# Editing a nanobody against a Pseudomonas DUF1508 domain-containing protein

The target, a DUF1508 domain-containing protein from Pseudomonas: MSATSRECVVKFDGAGFFTNTVKGKRASCTWSDQIAAQRLADRLFGEGQGVIAKLPAQPGDKANYIESRWSLSGGRDV

The starting nanobody, numbered sequentially along the chain: QVQLVESGGGLVQAGGSLRLSCAASGYIYGIYTMGWFRQAPGKEREGVAAMEWKYDSALYADSVKGRFTISRDKGKNTVYLQMDSLKPEDTATYYCAAEYEISEDFFITQWGQGTQVTVSS

The predicted pose of the binder on its target:
Amino acid sequence: MSATSRECVVKFDGAGFFTNTVKGKRASCTWSDQIAAQRLADRLFGEGQGVIAKLPAQPGDKANYIESRWSLSGGRDV
Amino acid sequence: QVQLVESGGGLVQAGGSLRLSCAASGYIYGIYTMGWFRQAPGKEREGVAAMEWKYDSALYADSVKGRFTISRDKGKNTVYLQMDSLKPEDTATYYCAAEYEISEDFFITQWGQGTQVTVSS
């Protein structure tokens, strides 16, 4: 019934932004956590098809170098 | 081997304009993003603007939105940064950077030598 969605975190390692691994995929971007998340969404759901939305921060994110959290969906029903 | 050559820096009065360019030379197979970072003395290097190659989409730091415009010449693997309404706070070394994918999971970033931009009051 609902569209398939995944979640990711984006970390900063001093040299760039990178996602955790989701369904065997991950992504990065030197300039932007948002672009890193978008690249992961496109790898998961098809090029140009990934839809991202920013999620609230969680307790402990700063201590774990988590810059942001994202929901990832394909924009189409499964 | 890829080399990045920046140009266009200099000294300008507040409110003025400068245009930076960065050309990538050598073998260029898979550029994903080209753009600029800057670093002022005593500060962390920060992203300024980037151009995603595939989608022709631009990204800007909030501090420069509406004043800086990134553009490219796809035929020459060159990006430009038009900097208008310059402020003393924009004074920094500006570094061109280009992002390539090495594997499906990781990008490598090539950096230029930097060009100085100084904005006087």

Every structure and binding outcome here is a computed prediction, and nothing has been measured.

## A50I+K54N

Judge the A50I+K54N variant: does predicted binding to the target drop? Yes, it drops. The edits add bulk and remove a positive charge in the binder's CDR2. Neither the variant nor the starting design has a reliable placement on the target, so contacts cannot explain the loss. The start remains the incumbent, the best design so far.

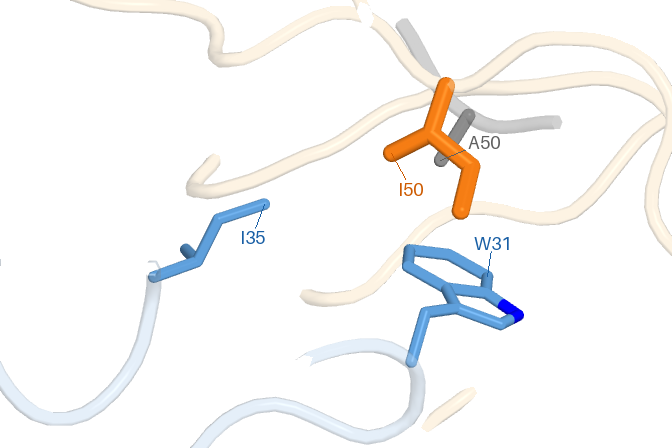
A50I is shown with the target's Trp31 and Ile35, with the old side chain gray, the new one orange and target residues blue. Only one of the repeated predictions is pictured each time, with dashes for its possible hydrogen bonds; the discussion ignores those that don't recur across predictions.

## G35M+Y55G

After G35M+Y55G, how well does this binder bind? Less well than before, by the prediction. CDR1 gains a long, greasy side chain and CDR2 loses an aromatic ring. The binding position is still uncertain, and the effects of the two edits cannot be separated.

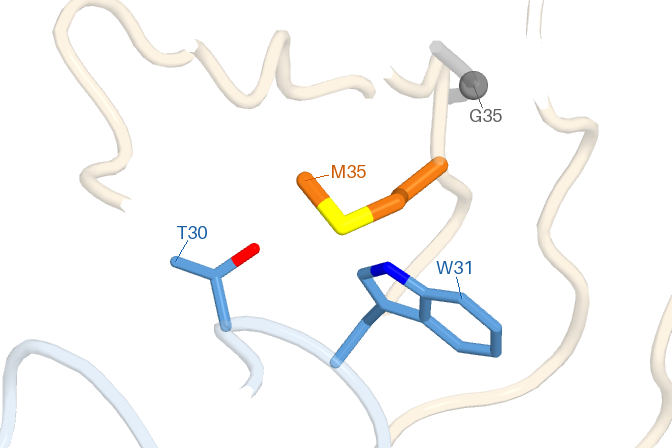
G35M is shown with the target's Thr30 and Trp31.

## Y32F

What's the likely effect of Y32F? No real change in predicted binding. This CDR1 edit removes only a hydroxyl group. With no settled pose, it says little about what the position needs, and the incumbent keeps Tyr32.

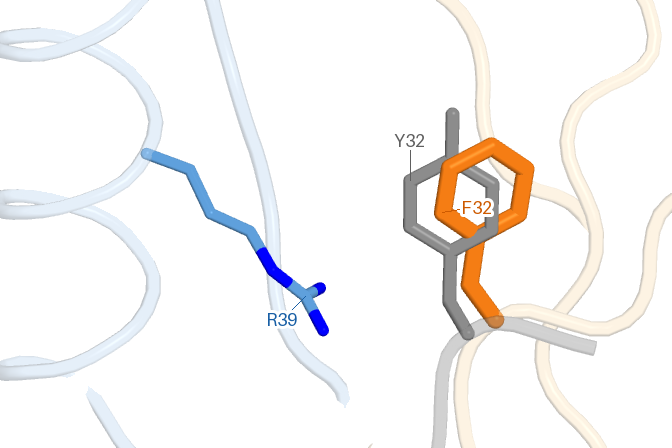
Y32F is shown with the target's Arg39.

## D105W+T109Q

Consider D105W+T109Q: is binding expected to drop? Yes, it falls. In CDR3, an acid becomes a large aromatic and a short polar side chain becomes a longer one. There are no dependable contacts to show why, and the edits are dropped.

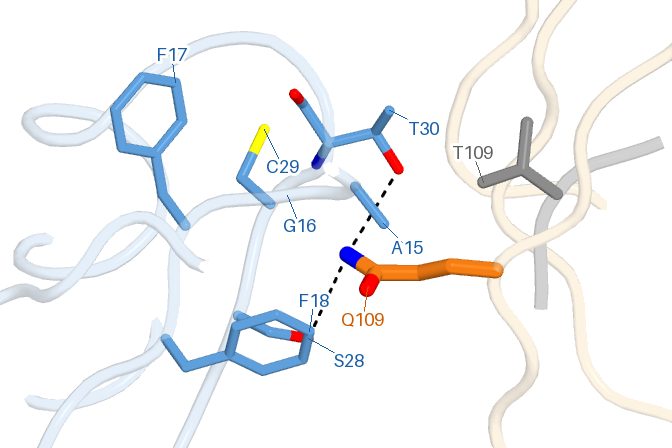
T109Q is shown with target residues including Phe18, Ser28, Cys29 and Thr30.

## T33A

With T33A in place, how well is the binder predicted to bind? About as well as before. Trimming this CDR1 threonine removes a hydroxyl and a methyl group but leaves the docking unresolved. Thr33 stays.

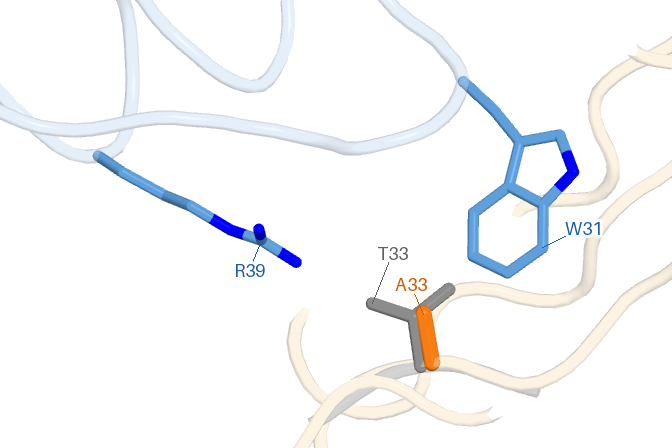
T33A is shown with the target's Trp31 and Arg39.

## T33D+L59Y

What's the likely effect of T33D+L59Y? A loss in predicted binding. CDR1 acquires a negative charge and CDR2 an aromatic ring, yet the binder still finds no convincing position. The cause remains unknown, and the start is still the incumbent.

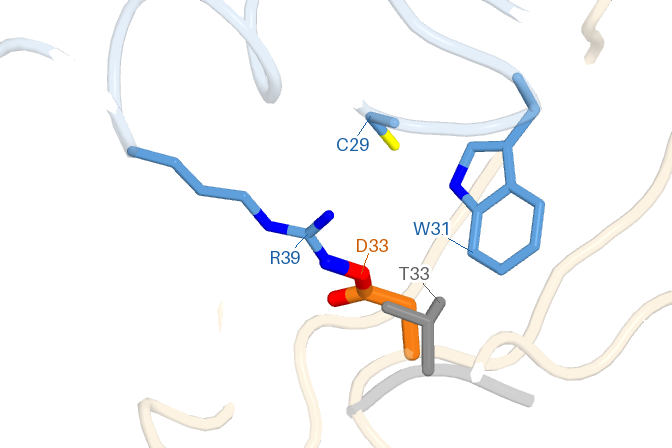
T33D is shown with the target's Cys29, Trp31 and Arg39.

## E99D

Judge the E99D variant: does predicted binding drop? No, it climbs sharply. A credible complex now appears. The binder's Asp99, in CDR3, hydrogen-bonds to the backbone and side chain of the target's Thr30, and rests against that loop residue and its neighbor Trp31.

Aspartate has the same charge as glutamate and is one methylene shorter, so the gain probably comes from fit. The shorter side chain may hold its carboxylate at the right distance while letting the surrounding surfaces meet. E99D becomes the incumbent.

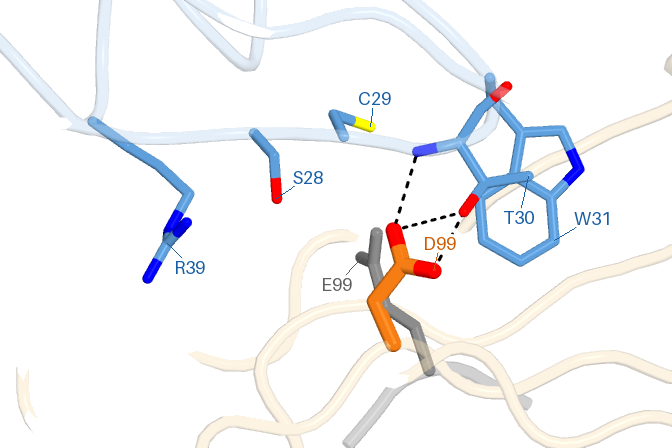
E99D is shown with the target's Ser28, Cys29, Thr30, Trp31 and Arg39.

## G35V+E101Q

After G35V+E101Q, how well does this binder bind? Far less well, according to the prediction, and the pose becomes unreliable. In the incumbent, the binder's Gly35 grazes the target's Trp31, while its CDR3 residue Glu101 forms salt bridges with Arg39 and Arg43 on a target helix. Glutamine keeps the shape but loses the charge for those bridges, and valine may crowd Trp31. Either edit could be responsible.

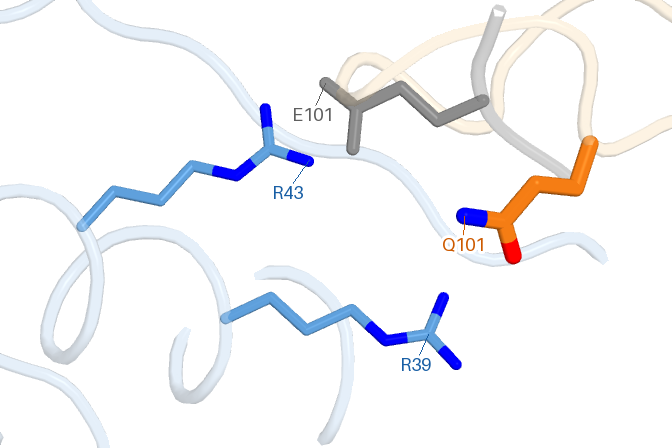
E101Q is shown with the target's Arg39 and Arg43.

## D105E

What's the likely effect of D105E? Weaker predicted binding. The binder's Asp105 makes a salt bridge and a backbone hydrogen bond with Arg26, in a target loop. Glu105 only brushes the target's Gly24 and Arg26, and the neighboring binder residue Glu104 loses its salt bridge to the target's Arg43. Since the charge is unchanged, the extra length probably unsettles this stretch of CDR3. The incumbent stands.

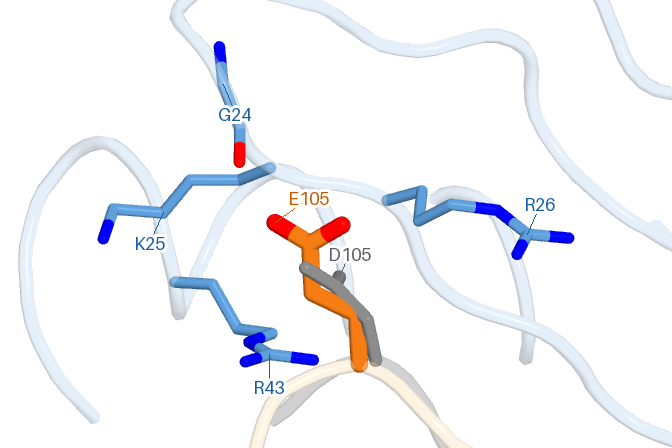
D105E is shown with the target's Gly24, Lys25, Arg26 and Arg43.

## Y55F+D99I

Take Y55F+D99I: does computed binding drop? Yes, steeply, and no trustworthy pose remains. Phenylalanine lacks the hydroxyl with which the binder's Tyr55 hydrogen-bonds to the target's Asp42. Isoleucine cannot make the side-chain hydrogen bonds that Asp99 offers the target's Thr30. Given the effect of E99D, position 99 is the stronger suspect, though this pair does not isolate it.

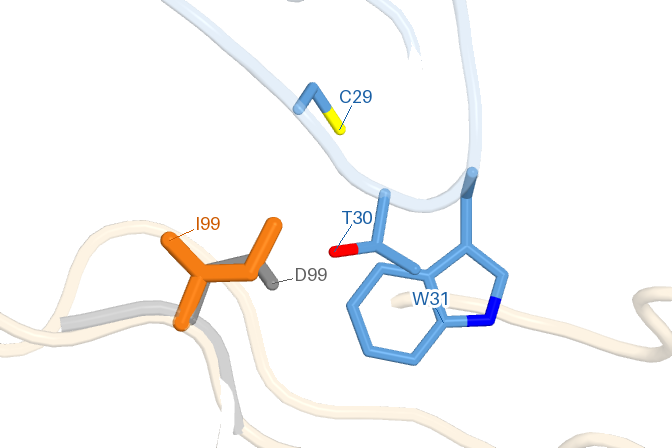
D99I, laid onto the earlier design's pose, is shown with the target's Cys29, Thr30 and Trp31.

## G35E+E104A

After G35E+E104A, how well is this binder expected to bind? Much less well, with its placement again in doubt. The incumbent's Glu104 forms salt bridges with the target's Lys25 and Arg43, and also packs against Arg43 and makes a backbone hydrogen bond with it. Alanine gives up the charge and most of the reach. Meanwhile, glutamate at binder position 35 brings bulk and charge to a spot beside the target's Trp31. Both are plausible costs.

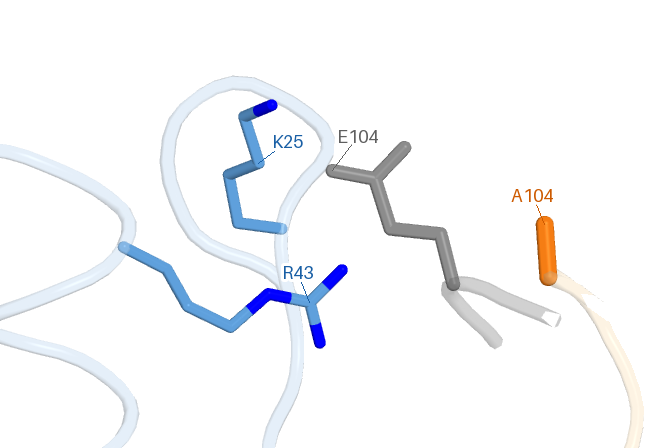
E104A, laid onto the earlier design's pose, is shown with the target's Lys25 and Arg43.

## G35V+Y55H

What's the likely effect of G35V+Y55H? A large predicted loss, with no dependable docking. Histidine is shorter than the binder's Tyr55 and may not reach the target's Asp42. Valine again adds bulk near the target's Trp31. Every replacement of the binder's Gly35 so far has accompanied a decline, which suggests that space is tight there, but each has come with a second edit. E99D remains the incumbent.

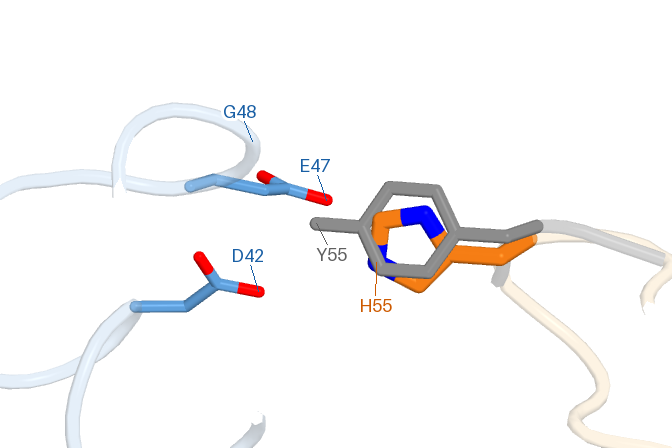
Y55H, laid onto the earlier design's pose, is shown with the target's Asp42, Glu47 and Gly48.

## Y32R+E52D

Judge the Y32R+E52D variant: does modelled binding drop? Yes, it drops. The binder's Tyr32 hydrogen-bonds to Ser28 on a target strand and packs against Ser28 and Arg39. Arg32 keeps the hydrogen bonds but puts a positive charge close to the target's Arg39. In CDR2, Asp52 preserves the packing of Glu52 on the target's Ile35 and adds a salt bridge to Arg39.

The target's Arg39 also gains a hydrogen bond from Thr33 and a salt bridge from Asp99, while losing its bridge to Glu101. The target's Trp31 loses a backbone hydrogen bond with the binder's Ala49 and its packing against Asp99. Charge repulsion and a looser hold on Trp31 may outweigh the new bonds.

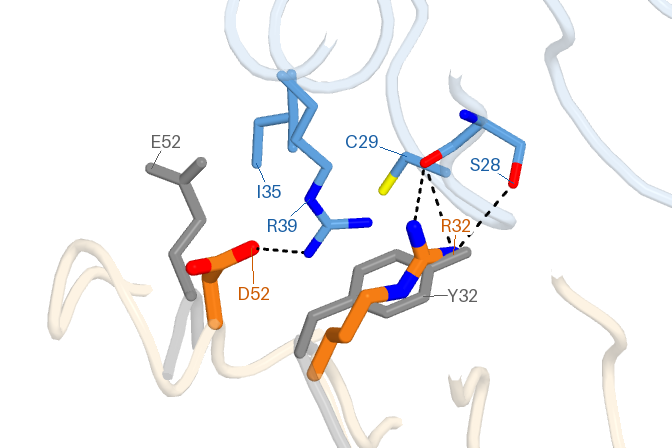
Y32R+E52D is shown with the target's Ser28, Cys29, Ile35 and Arg39.

## Y32L+D105G

After Y32L+D105G, how well does this binder bind? Better than before, the prediction says. Leu32 gives up the tyrosine's contacts with the target's Ser28 and makes a backbone hydrogen bond with the target's Arg39. That arginine gains a hydrogen bond from the binder's Thr33 and a salt bridge from Glu52, and loses its bridge to Glu101.

Gly105 merely skims the target's Arg26, where Asp105 had a salt bridge and a backbone hydrogen bond. The binder's Tyr55 also loses its bond to the target's Asp42, and Asp99 stops packing on Trp31.

With so much given up, the contacts do not fully explain the gain. A smaller, uncharged residue at 32 may let Arg39 settle, and glycine may relax CDR3 where glutamate disturbed it. Neither edit can be credited alone. Both join E99D in the new incumbent.

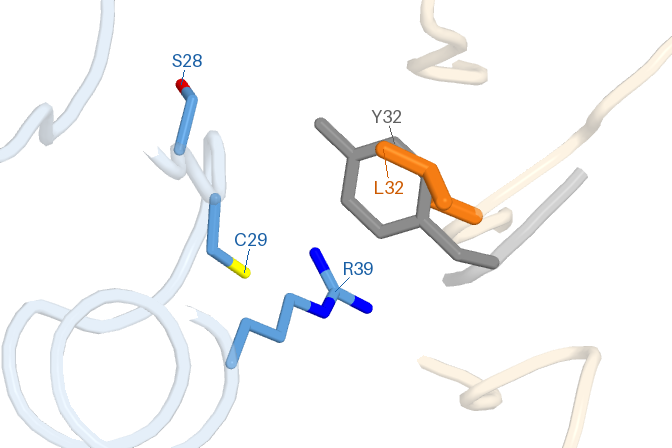
Y32L is shown with the target's Ser28, Cys29 and Arg39.

## E104D+F107V

What's the likely effect of E104D+F107V? A large loss in predicted binding. The binder's Phe107, in CDR3, lies across the target's Arg26, Ala27 and Ser28, whereas Val107 hardly reaches Ser28. Shortening Glu104 switches its salt bridge from the target's Lys25 to Arg43, and the binder's Glu52 loses its bridge to Arg39. New packing of Leu32 on the target's Arg39 and of Asp99 on Trp31 apparently cannot compensate.

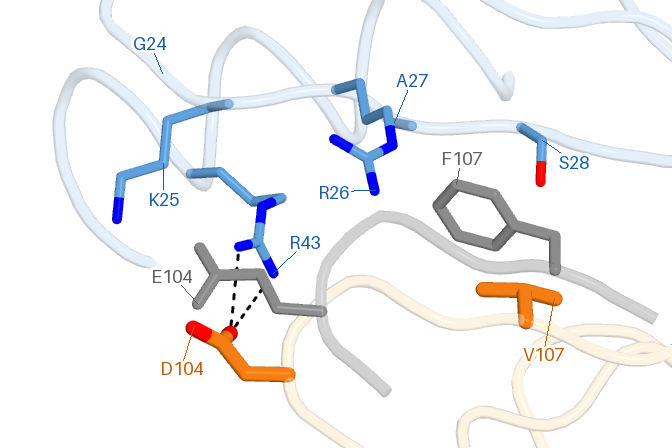
E104D+F107V is shown with target residues including Lys25, Arg26, Ala27, Ser28 and Arg43.

## E52D+F107V

Consider E52D+F107V: does predicted binding drop? Yes, by a wide margin. Val107 again leaves only a faint contact with the target's Ser28. The binder's Asp52 keeps the salt bridge to the target's Arg39 but no longer packs on Ile35. Leu32 gains packing on Arg39 and Tyr55 recovers its hydrogen bond to the target's Asp42, so the loss probably reflects the packing given up at the edited positions. The incumbent is unchanged.

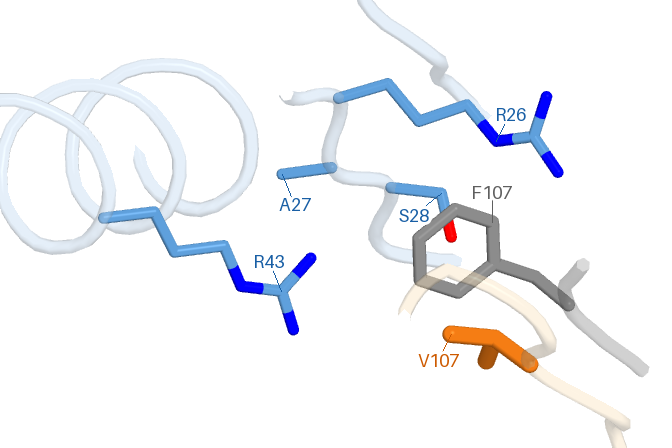
F107V is shown with the target's Arg26, Ala27, Ser28 and Arg43.

## I102R+F107V

After I102R+F107V, how well is this binder predicted to bind? Far less well than the incumbent. Val107 forfeits the ring's packing, while Leu32 again leans on the target's Arg39. Neither isoleucine nor arginine at CDR3 position 102 touches the target consistently, so contacts reveal no role for that edit. An added positive charge could be unwelcome near this arginine-rich surface, or it could reshape the loop.

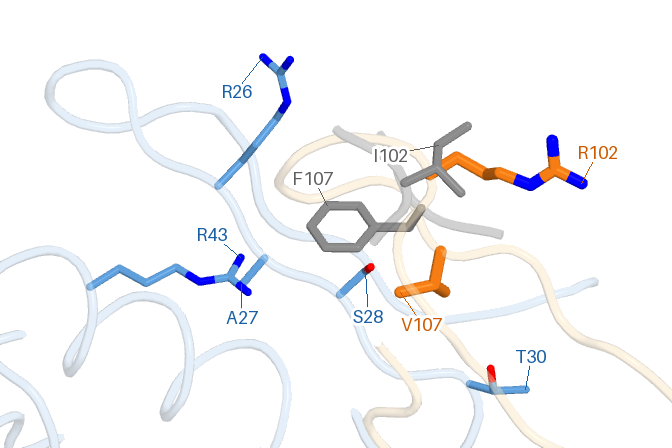
I102R+F107V is shown with the target's Arg26, Ala27, Ser28, Thr30 and Arg43.

## F107V

What's the likely effect of F107V alone? A loss in predicted binding. Packing across the target's Arg26, Ala27 and Ser28 shrinks to a light touch on Ser28, although the binder's Leu32 gains packing on Arg39. Valine seems too small to cover the patch that the flat ring spans, and Phe107 stays.

This decline is milder than those of the paired variants. E104D, E52D and I102R therefore each appear to add a cost, at least alongside Val107.

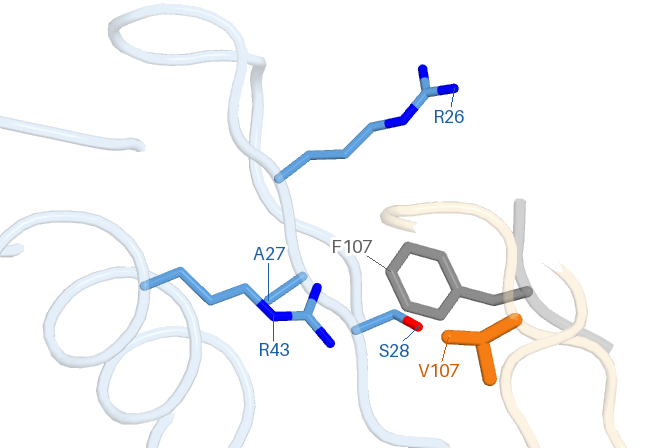
F107V is shown with the target's Arg26, Ala27, Ser28 and Arg43.

## The resulting design

The best design overall carries Y32L+E99D+D105G: QVQLVESGGGLVQAGGSLRLSCAASGYIYGILTMGWFRQAPGKEREGVAAMEWKYDSALYADSVKGRFTISRDKGKNTVYLQMDSLKPEDTATYYCAADYEISEGFFITQWGQGTQVTVSS

It is predicted to bind far better than the start, and confidence in its modelled interface is moderate.

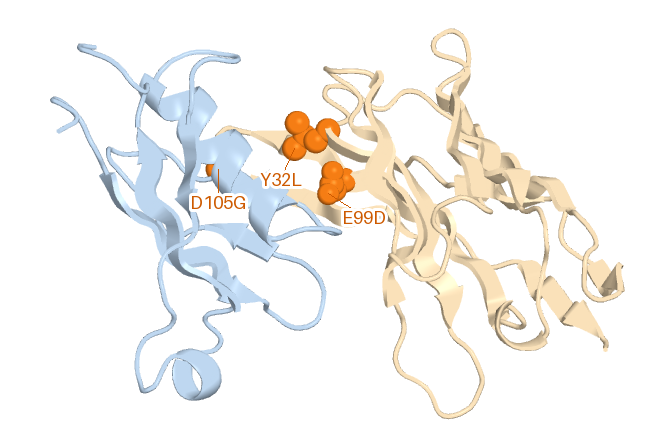
The whole final complex is shown with the target pale blue, the binder pale orange and the side chains that differ from the start as orange spheres.

## What this target wants from a binder

The predictions favor a close fit around the target's Thr30 and Trp31. The clearest preference is for a short acid at binder position 99, hydrogen-bonded to Thr30. The binder's Thr33, Phe37, Ala50 and Ala97 pack around Trp31, while Trp36 and Ala49 make backbone hydrogen bonds with it. Phe37, Thr109 and Trp111 rest on Thr30, and Thr109 also hydrogen-bonds to it. These surrounding roles come from the modelled structure and have little support from individual edits.

The target's basic residues favor acids with enough reach: the binder's Glu52 pairs with Arg39, Glu101 with Arg43 and Glu104 with Lys25. The binder's Lys54 supplies the opposite charge for the target's Glu47. For packing, the predictions favor a broad side chain such as Phe107 over the target's Arg26, Ala27 and Ser28, with Glu52 and Leu59 against the target's Ile35. Leucine at binder position 32 and glycine at 105 are favored as a pair.

The single edits argue against glutamate at 99 or 105 and valine at 107. More tentatively, the paired edits argue against enlarging Gly35, placing positive charge at 32 or 102, and neutralizing or shortening the interface glutamates. In these models, keeping a side chain's charge is not enough, because its length must suit the site too.